Antibody Fv variants against a Dysgonomonas Imm33 domain-containing protein

A lysine, flanked in its loop by a leucine and an isoleucine, marks the binding site on this target, an immunity protein Imm33 domain-containing protein from Dysgonomonas. All structures and binding outcomes here are computed, not measured.

Target sequence: MHEDENWDDPSIKELTDMQKYAFVTKRAWDNNSVGYCYRENTELKIDSGWRFIFGDEDDDYLDNPDNTITKDLSEIAEWKPELKPVLGSRRGSEFEWDDEKKAYIPID

Starting Fv: VH: QVQLVQSGAEVKKPGASVKVSCKAFGYSSTYYLEHWVRQAPGQGLEWVGWIFFLTGLTNYAQKFQGRVTMTRDTSISTAYMELSRLRSDDTAVYYCARGHDLTDPLAIWGQGTMVTVSS VL: DIQMTQSPSSVSASVGDRVTIACRASESISNDLNWYQQRPGKAPQLLIYAASNLASGVPSRFSGSGSGTDFTLTINSLQPEDFATYYCQQDYKLPYTFGGGTKLEIK

Modelled complex:
Amino acid sequence: MHEDENWDDPSIKELTDMQKYAFVTKRAWDNNSVGYCYRENTELKIDSGWRFIFGDEDDDYLDNPDNTITKDLSEIAEWKPELKPVLGSRRGSEFEWDDEKKAYIPID
Amino acid sequence: QVQLVQSGAEVKKPGASVKVSCKAFGYSSTYYLEHWVRQAPGQGLEWVGWIFFLTGLTNYAQKFQGRVTMTRDTSISTAYMELSRLRSDDTAVYYCARGHDLTDPLAIWGQGTMVTVSS
Amino acid sequence: DIQMTQSPSSVSASVGDRVTIACRASESISNDLNWYQQRPGKAPQLLIYAASNLASGVPSRFSGSGSGTDFTLTINSLQPEDFATYYCQQDYKLPYTFGGGTKLEIK
Repeated sequence: MHEDENWDDPSIKELTDMQKYAFVTKRAWDNNSVGYCYRENTELKIDSGWRFIFGDEDDDYLDNPDNTITKDLSEIAEWKPELKPVLGSRRGSEFEWDDEKKAYIPID
Repeated sequence: QVQLVQSGAEVKKPGASVKVSCKAFGYSSTYYLEHWVRQAPGQGLEWVGWIFFLTGLTNYAQKFQGRVTMTRDTSISTAYMELSRLRSDDTAVYYCARGHDLTDPLAIWGQGTMVTVSS
Repeated sequence: DIQMTQSPSSVSASVGDRVTIACRASESISNDLNWYQQRPGKAPQLLIYAASNLASGVPSRFSGSGSGTDFTLTINSLQPEDFATYYCQQDYKLPYTFGGGTKLEIK
């Protein structure tokens, strides 16, 4: 619960992690499925570092910026609640969907 | 290298609006924040706000909330700042500024646009 | 809002001097502190980012240090072209804010 009386005024709110942006491939979004995700270091603070992919995209697909859309992390959490437990993970983290566990499992 | 070129000086009466443009030259992505910073004569730098060039999301300093509107047109690599209900203390040089792609520090600045508000 | 306080507001110095300019944040901003140089009649230019990193093309006589709330810009061996106003700026959280500036004048 937010206690700031100006929470509904985004011009004065401190950006939380959930207000930061992530990249999602169009294939992941259109198929309603994230097979693999990772959080990279970034130099732009509005960028969460999270990247969500379907899992079968080749390098040519991933290298084309037209194949990627941008969502904030609150949209991601609403879209795929299964991702909520991993969204706070440190930069450098990687996860893969596990069909048996119905959860995202860290990749070593 | 990216260069920012702003529209020319404006003279306005109190109560009017002004719209300043900032056109980027050189190759760039859209994944950056375009900032506006103003400087009244003989004064320091004052942050007005930014627009995320990719999505159009904006963030304005509270002082300007309700009077400033920032927009952009990705097809011509141009950002705009419109300030309404002008008053004499809005007289300033208005700068657009941005980071290199994917970075926050303001490495690239336009030349500035003088806006003078006088009766 | 995070208030950025610079001191001194002006300083007079001679060519060859070492000059130190202070910037204090009203709350911790980690190392998210940038320095800009503004020569008379010109747009500001990025000098230092992330407290201590020199921007491209900036001479090595400039250095930045600090973290948390207290930051300094140091010019070792002042040159005539360093006559300018210097601003600190935090990009830790919105709204981004500048210090009031320090005008460096040649004696």

Numbering runs sequentially along each chain rather than by an antibody scheme. The lysine is target Lys45, and at the start it forms salt bridges with light-chain Asp32 and Asp91. The site also takes in target strand residues Tyr21, Phe23 and Thr70. Each design is built on the best one so far, called the template.

Design 1. Heavy-chain Y31F removes the hydroxyl from a CDR-H1 tyrosine that lies against target Phe23, Leu44 and Asp47 and hydrogen-bonds to Asp47. In this binder, Y31F reduces predicted binding. The variant cannot be placed reliably, but the missing bond to the carboxylate is a likely cause. The starting Fv remains the template.

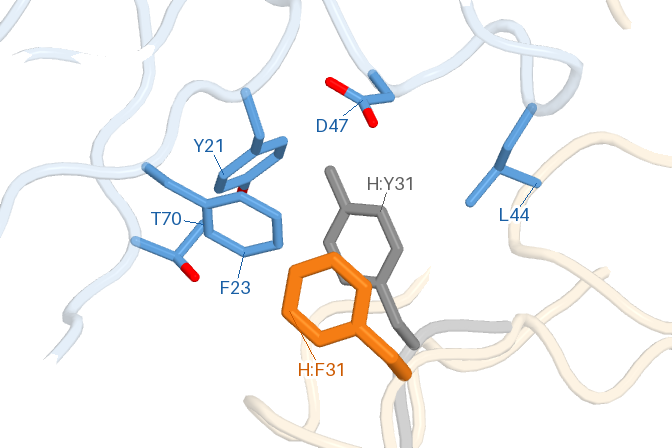
Heavy-chain Y31F overlaid on the template pose, with the old side chain gray, the new one orange, and target residues including Phe23, Leu44 and Asp47 blue. Here and below, any dashes link polar atoms that lie close in one sampled model; a bond that most other predictions lack is treated as absent in the text.

Design 2. Heavy-chain T55V/L102H comes with light-chain K93I. In the heavy chain, Thr55 (CDR-H2) grazes target Tyr21, and Leu102 (CDR-H3) shares a backbone hydrogen bond with target Leu44. Light-chain Lys93 (CDR-L3) rests on target Glu14. For this variant, we'd expect binding to be much stronger than the template's, and it becomes the new template. The pose shifts: Val55 meets target Thr70, His102 brushes target Glu43 and Leu44, and Ile93 just reaches target Thr16. Heavy-chain Tyr31 loses its packing with target Phe23 and Asp47. Valine's extra methyl may suit the strand surface better than threonine's hydroxyl, but no mutation is isolated here.

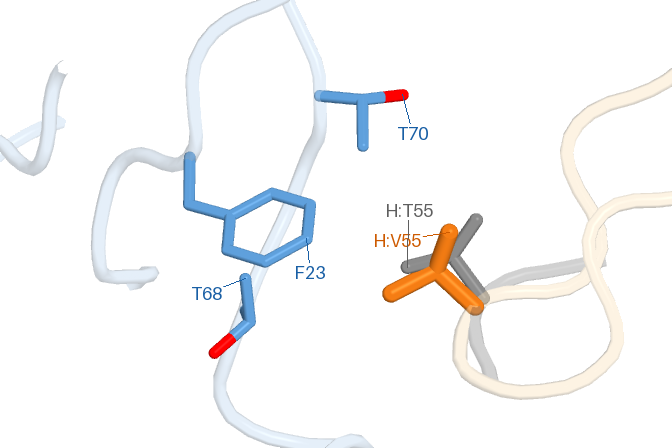
Heavy-chain T55V near target Phe23, Thr68 and Thr70, with the old binder overlaid on the new pose.

Design 3. Heavy-chain V55L/D104V comes with light-chain L94V. Val55 contacts target Thr70, while Asp104 (CDR-H3) lies along target Leu44 and Lys45 and hydrogen-bonds to the latter's backbone. Leu94 (CDR-L3) skims target Ile46. Given these mutations, the model would expect greatly diminished binding, so the template stays. No dependable pose emerges. Valine cannot replace a hydrogen bond made by aspartate's side chain, though the other mutations may also contribute.

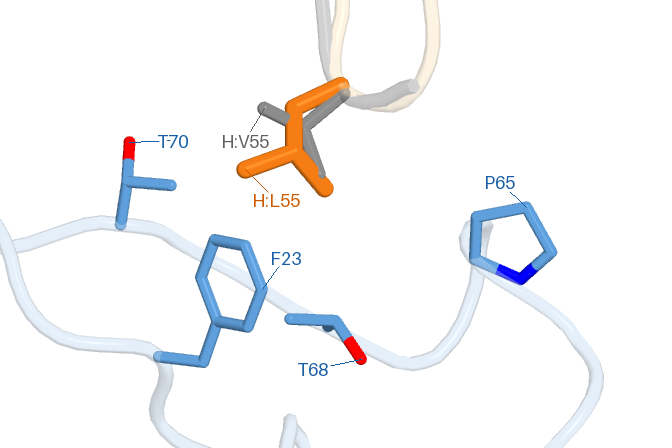
Heavy-chain V55L overlaid on the template pose, near target Phe23, Pro65, Thr68 and Thr70.

Design 4. Light-chain I93K restores lysine where isoleucine makes marginal contact with target Thr16. The predicted affinity flag for I93K is up, and this design becomes the template. Lys93 only grazes target Gln19, while heavy-chain Tyr31 regains its packing against target Asp47. Lysine may be more comfortable at the edge of the interface, but its own contact hardly explains the gain.

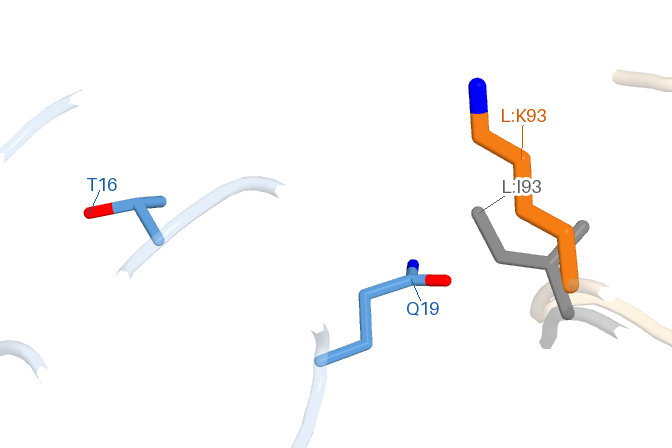
Light-chain I93K with target Thr16 and Gln19.

Design 5. Heavy-chain F52I comes with light-chain D91T/K93T. Phe52 (CDR-H2) sits among target Phe23, Leu44 and Ile46. In CDR-L3, Asp91 pairs with target Lys45 and Lys93 brushes target Gln19. What these mutations produce in the model is far weaker binding, and none is kept. In a different pose, Ile52 contacts target Tyr21 and Ile46, and neither threonine holds a lasting contact. Losing the ring, the salt bridge or both could be responsible.

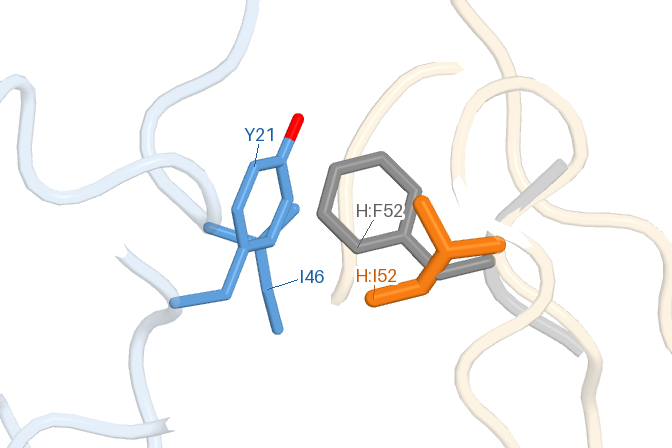
Heavy-chain F52I near target Tyr21 and Ile46, with the old binder overlaid on the new pose.

Design 6. Heavy-chain F52I alone replaces the ring that touches target Phe23, Leu44 and Ile46. With F52I, the Fv is predicted to be a much poorer binder than the template, which stays. Its placement is uncertain. This mutation is damaging without any light-chain change, perhaps because a smaller, branched side chain cannot span strand and loop as the flat ring does.

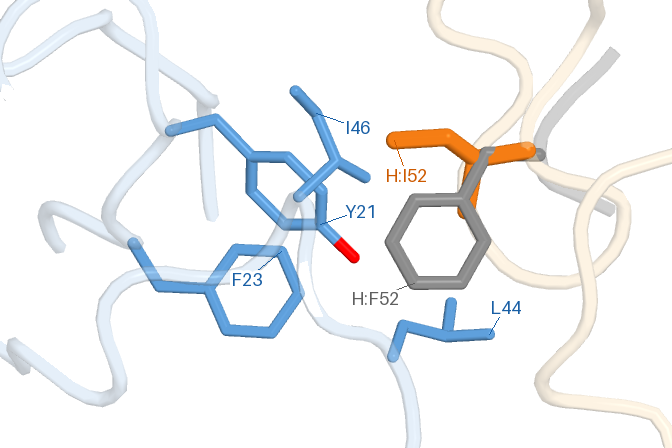
Heavy-chain F52I with target Tyr21, Phe23, Leu44 and Ile46.

Design 7. Light-chain Y96L changes a CDR-L3 tyrosine that only skims target Ile46. In this binder, Y96L sharply reduces predicted binding and is dropped. Leu96 has no stable target contact, heavy-chain Leu33 loses target Leu44, and heavy-chain Leu54 loses target Pro65. These indirect losses suggest that the tyrosine helps hold the heavy-chain loops in position.

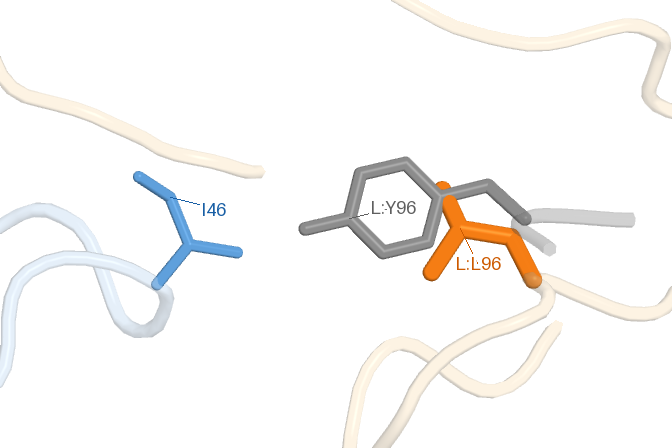
Light-chain Y96L with target Ile46.

Design 8. Heavy-chain F52L puts leucine where phenylalanine meets target Phe23, Leu44 and Ile46. For the F52L variant, we'd expect binding to be far weaker than the template's, so Phe52 stays. Leu52 contacts target Tyr21 instead. Heavy-chain Tyr31 gains a hydrogen bond to target Tyr21 and trades packing against target Asp47 for Phe23. Heavy-chain Leu33 and Leu54 lose target Leu44 and Phe23, respectively. As with isoleucine, hydrophobicity without the ring's shape seems insufficient.

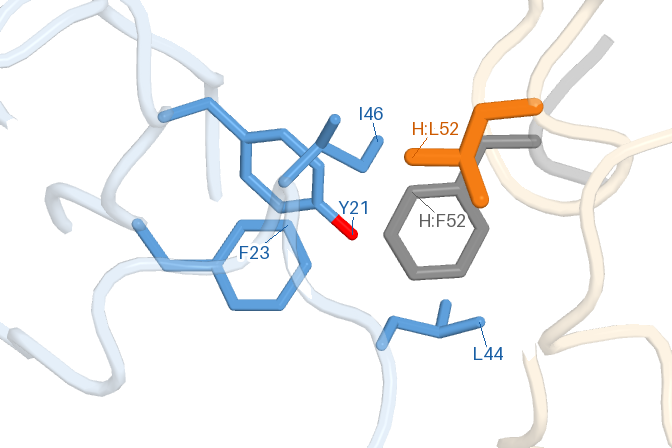
Heavy-chain F52L with target Tyr21, Phe23, Leu44 and Ile46.

Design 9. Heavy-chain L57E/T103M comes with light-chain K93N. Leu57 (CDR-H2) rests on target Tyr21 and Thr70, Thr103 (CDR-H3) grazes target Glu43 and Leu44, and Lys93 brushes target Gln19. Given these mutations, the model would expect severely diminished binding, and the template is unchanged. There is no trustworthy pose to inspect. Burying a charge where leucine sat is plausibly costly, but its share cannot be separated.

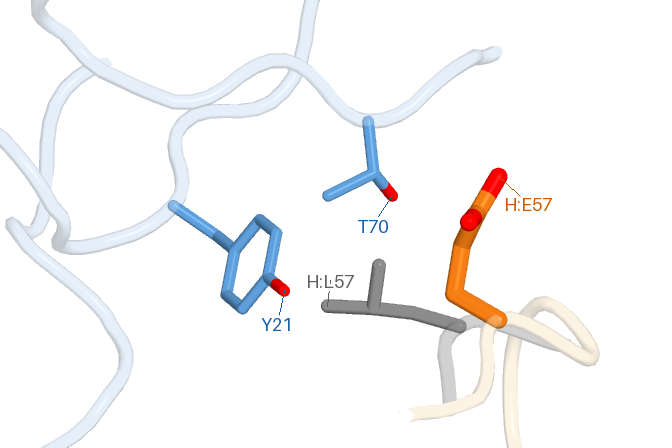
Heavy-chain L57E with target Tyr21 and Thr70.

Design 10. Heavy-chain L54I moves the branch point of a CDR-H2 side chain lying against target Phe23 and Pro65. What L54I produces is weaker predicted binding, so leucine stays. Ile54 keeps only a glancing contact with target Pro65, and heavy-chain Tyr31 loses its packing with target Asp47. Branching nearer the backbone probably fills this space less well.

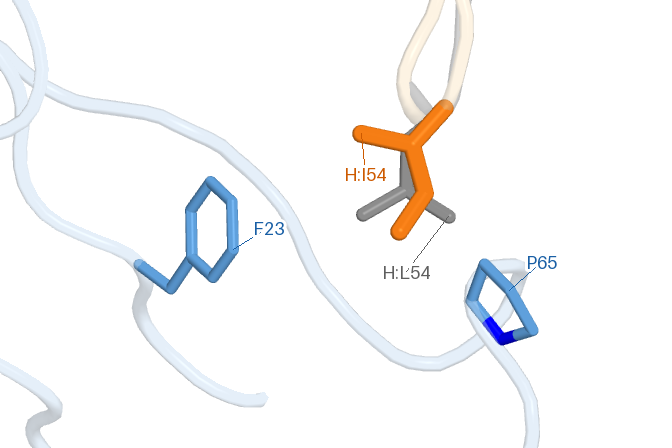
Heavy-chain L54I with target Phe23 and Pro65.

Design 11. Heavy-chain Y31K places a positive charge where tyrosine contacts target Leu44 and Asp47 and hydrogen-bonds to the latter. With Y31K, the Fv is computed to be a far poorer binder than the template, which stays. The model settles on no clear pose. Any attraction to the aspartate apparently fails to replace a rigid ring and its hydroxyl.

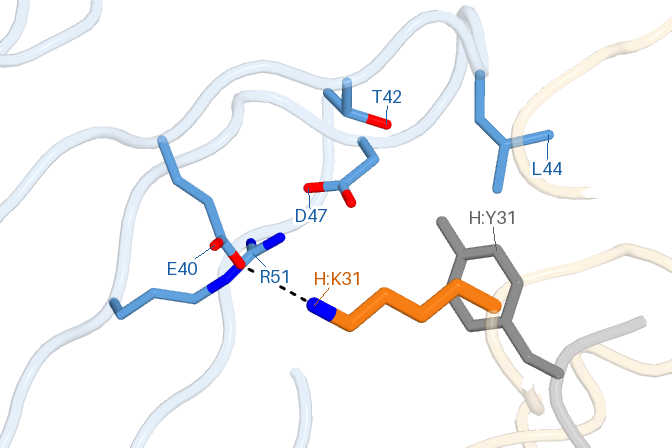
Heavy-chain Y31K with target Glu40, Thr42, Leu44, Asp47 and Arg51.

Design 12. Heavy-chain Y31F returns on the current template, where Tyr31 touches target Leu44 and Asp47 and bonds to that aspartate. In this binder, Y31F greatly reduces predicted binding and is not kept. The pose is again unresolved. Losses on both templates suggest that the ring needs its hydroxyl.

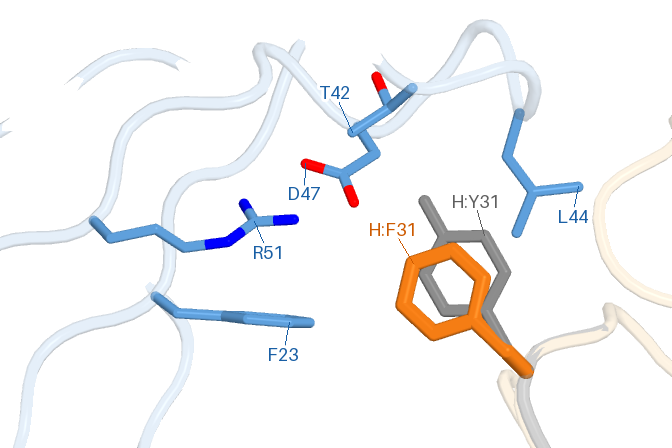
Heavy-chain Y31F overlaid on the template pose, near target Phe23, Leu44 and Asp47.

Design 13. Heavy-chain Y31P puts proline in place of the tyrosine beside target Leu44 and Asp47. Given Y31P, the model would expect much diminished binding, so the template stands. No new contacts can be assigned with confidence. Proline lacks both the reach and the hydrogen-bond donor, and it may also distort CDR-H1.

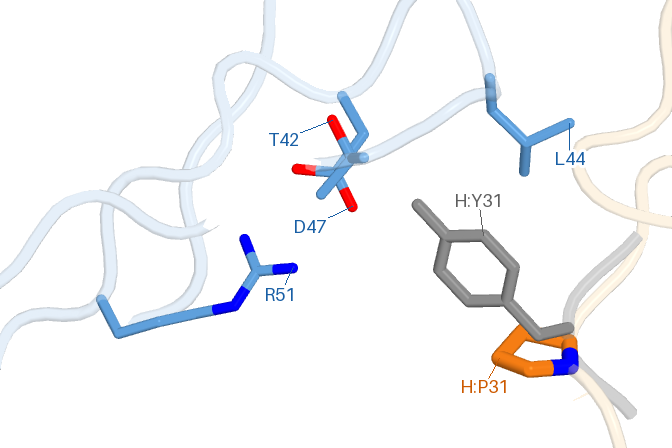
Heavy-chain Y31P overlaid on the template pose, near target Thr42, Leu44, Asp47 and Arg51.

Design 14. Heavy-chain D104E comes with light-chain L94D/Y96L. Asp104 contacts target Leu44 and Lys45 and bonds to the lysine's backbone. Leu94 rests against target Gln19, hydrogen-bonding to it through its own backbone, and Tyr96 skims target Ile46. The predicted affinity flag is steeply down, and the template stays. Glu104 retains the aspartate's contacts and adds a salt bridge to target Lys45, which also gains a hydrogen bond with the light-chain Asp91 backbone. However, Asp94 and Leu96 make no persistent contact, and packing is lost between heavy-chain Tyr31 and target Asp47 and between light-chain Asp32 and target Lys45. Y96L is costly alone and could account for the drop, leaving the other mutations' effects unknown.

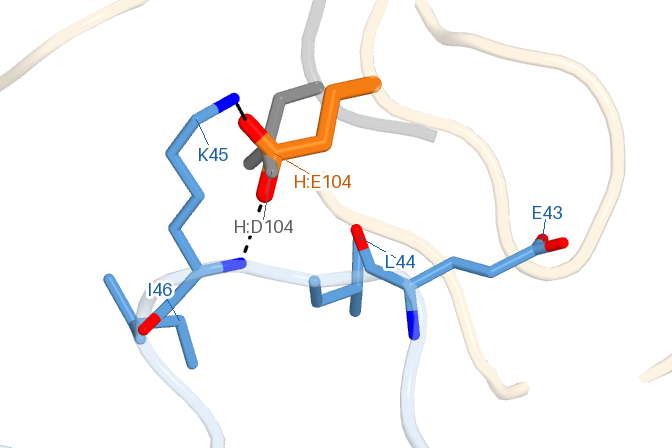
Heavy-chain D104E with target Glu43, Leu44, Lys45 and Ile46.

Design 15. Heavy-chain Y31R substitutes arginine for the tyrosine that lies on target Leu44 and bonds to target Asp47. With Y31R, the Fv is expected to be a much poorer binder than the template, which is retained. No reliable pose results. As with lysine, a complementary charge seems a poor substitute for tyrosine's geometry.

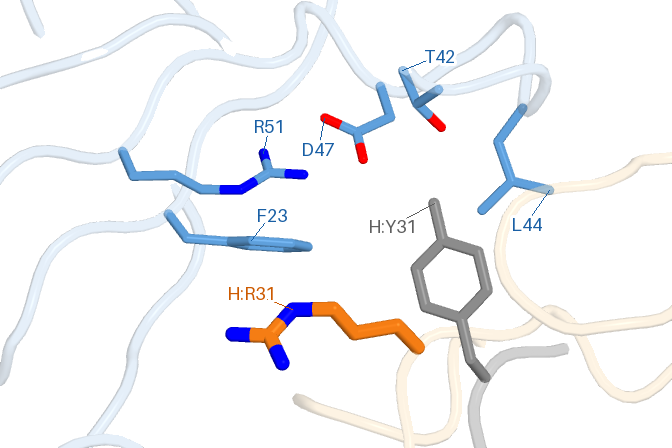
Heavy-chain Y31R with target Phe23, Thr42, Leu44, Asp47 and Arg51.

The best overall is design 4, which differs from the start only by heavy-chain T55V/L102H. Its interface is modelled with confidence and its predicted binding is far better than the start's, a gain credited to the pair jointly.

Final Fv: VH: QVQLVQSGAEVKKPGASVKVSCKAFGYSSTYYLEHWVRQAPGQGLEWVGWIFFLVGLTNYAQKFQGRVTMTRDTSISTAYMELSRLRSDDTAVYYCARGHDHTDPLAIWGQGTMVTVSS VL: DIQMTQSPSSVSASVGDRVTIACRASESISNDLNWYQQRPGKAPQLLIYAASNLASGVPSRFSGSGSGTDFTLTINSLQPEDFATYYCQQDYKLPYTFGGGTKLEIK

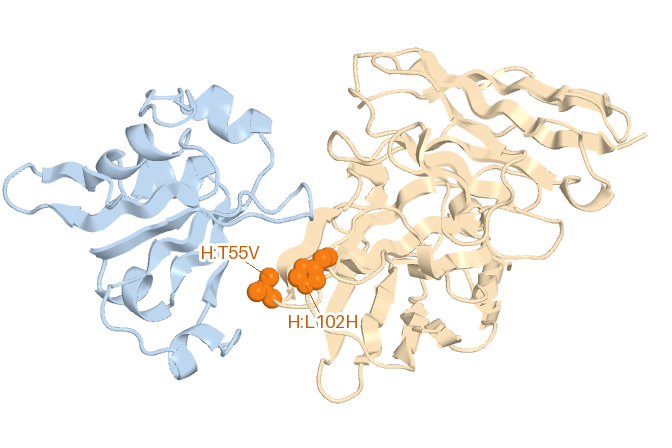
The final complex, with the target pale blue, the binder pale orange and the heavy-chain T55V/L102H side chains as orange spheres.

The predictions favor a hydrophobic heavy-chain surface spanning the target's loop and strands. Heavy-chain position 31 calls for tyrosine, with its hydroxyl on target Asp47, and position 52 for a phenylalanine ring among target Phe23, Leu44 and Ile46. Heavy-chain Leu33 and Trp50 cover the loop's nonpolar side chains, while heavy-chain Leu54, Val55 and Leu57 together cover target Tyr21, Phe23, Pro65 and Thr70. Val55 is favored in company with heavy-chain His102.

Around target Lys45, the favored design keeps acidic side chains: light-chain Asp32 and Asp91 for the charge, and heavy-chain Asp104 for the backbone. Light-chain Leu94 holds target Gln19. Despite little direct contact, light-chain Lys93 is preferred to isoleucine and light-chain Tyr96 to leucine. In the heavy chain, the predictions argue against phenylalanine, proline or a positive charge at 31, leucine or isoleucine at 52, and isoleucine at 54.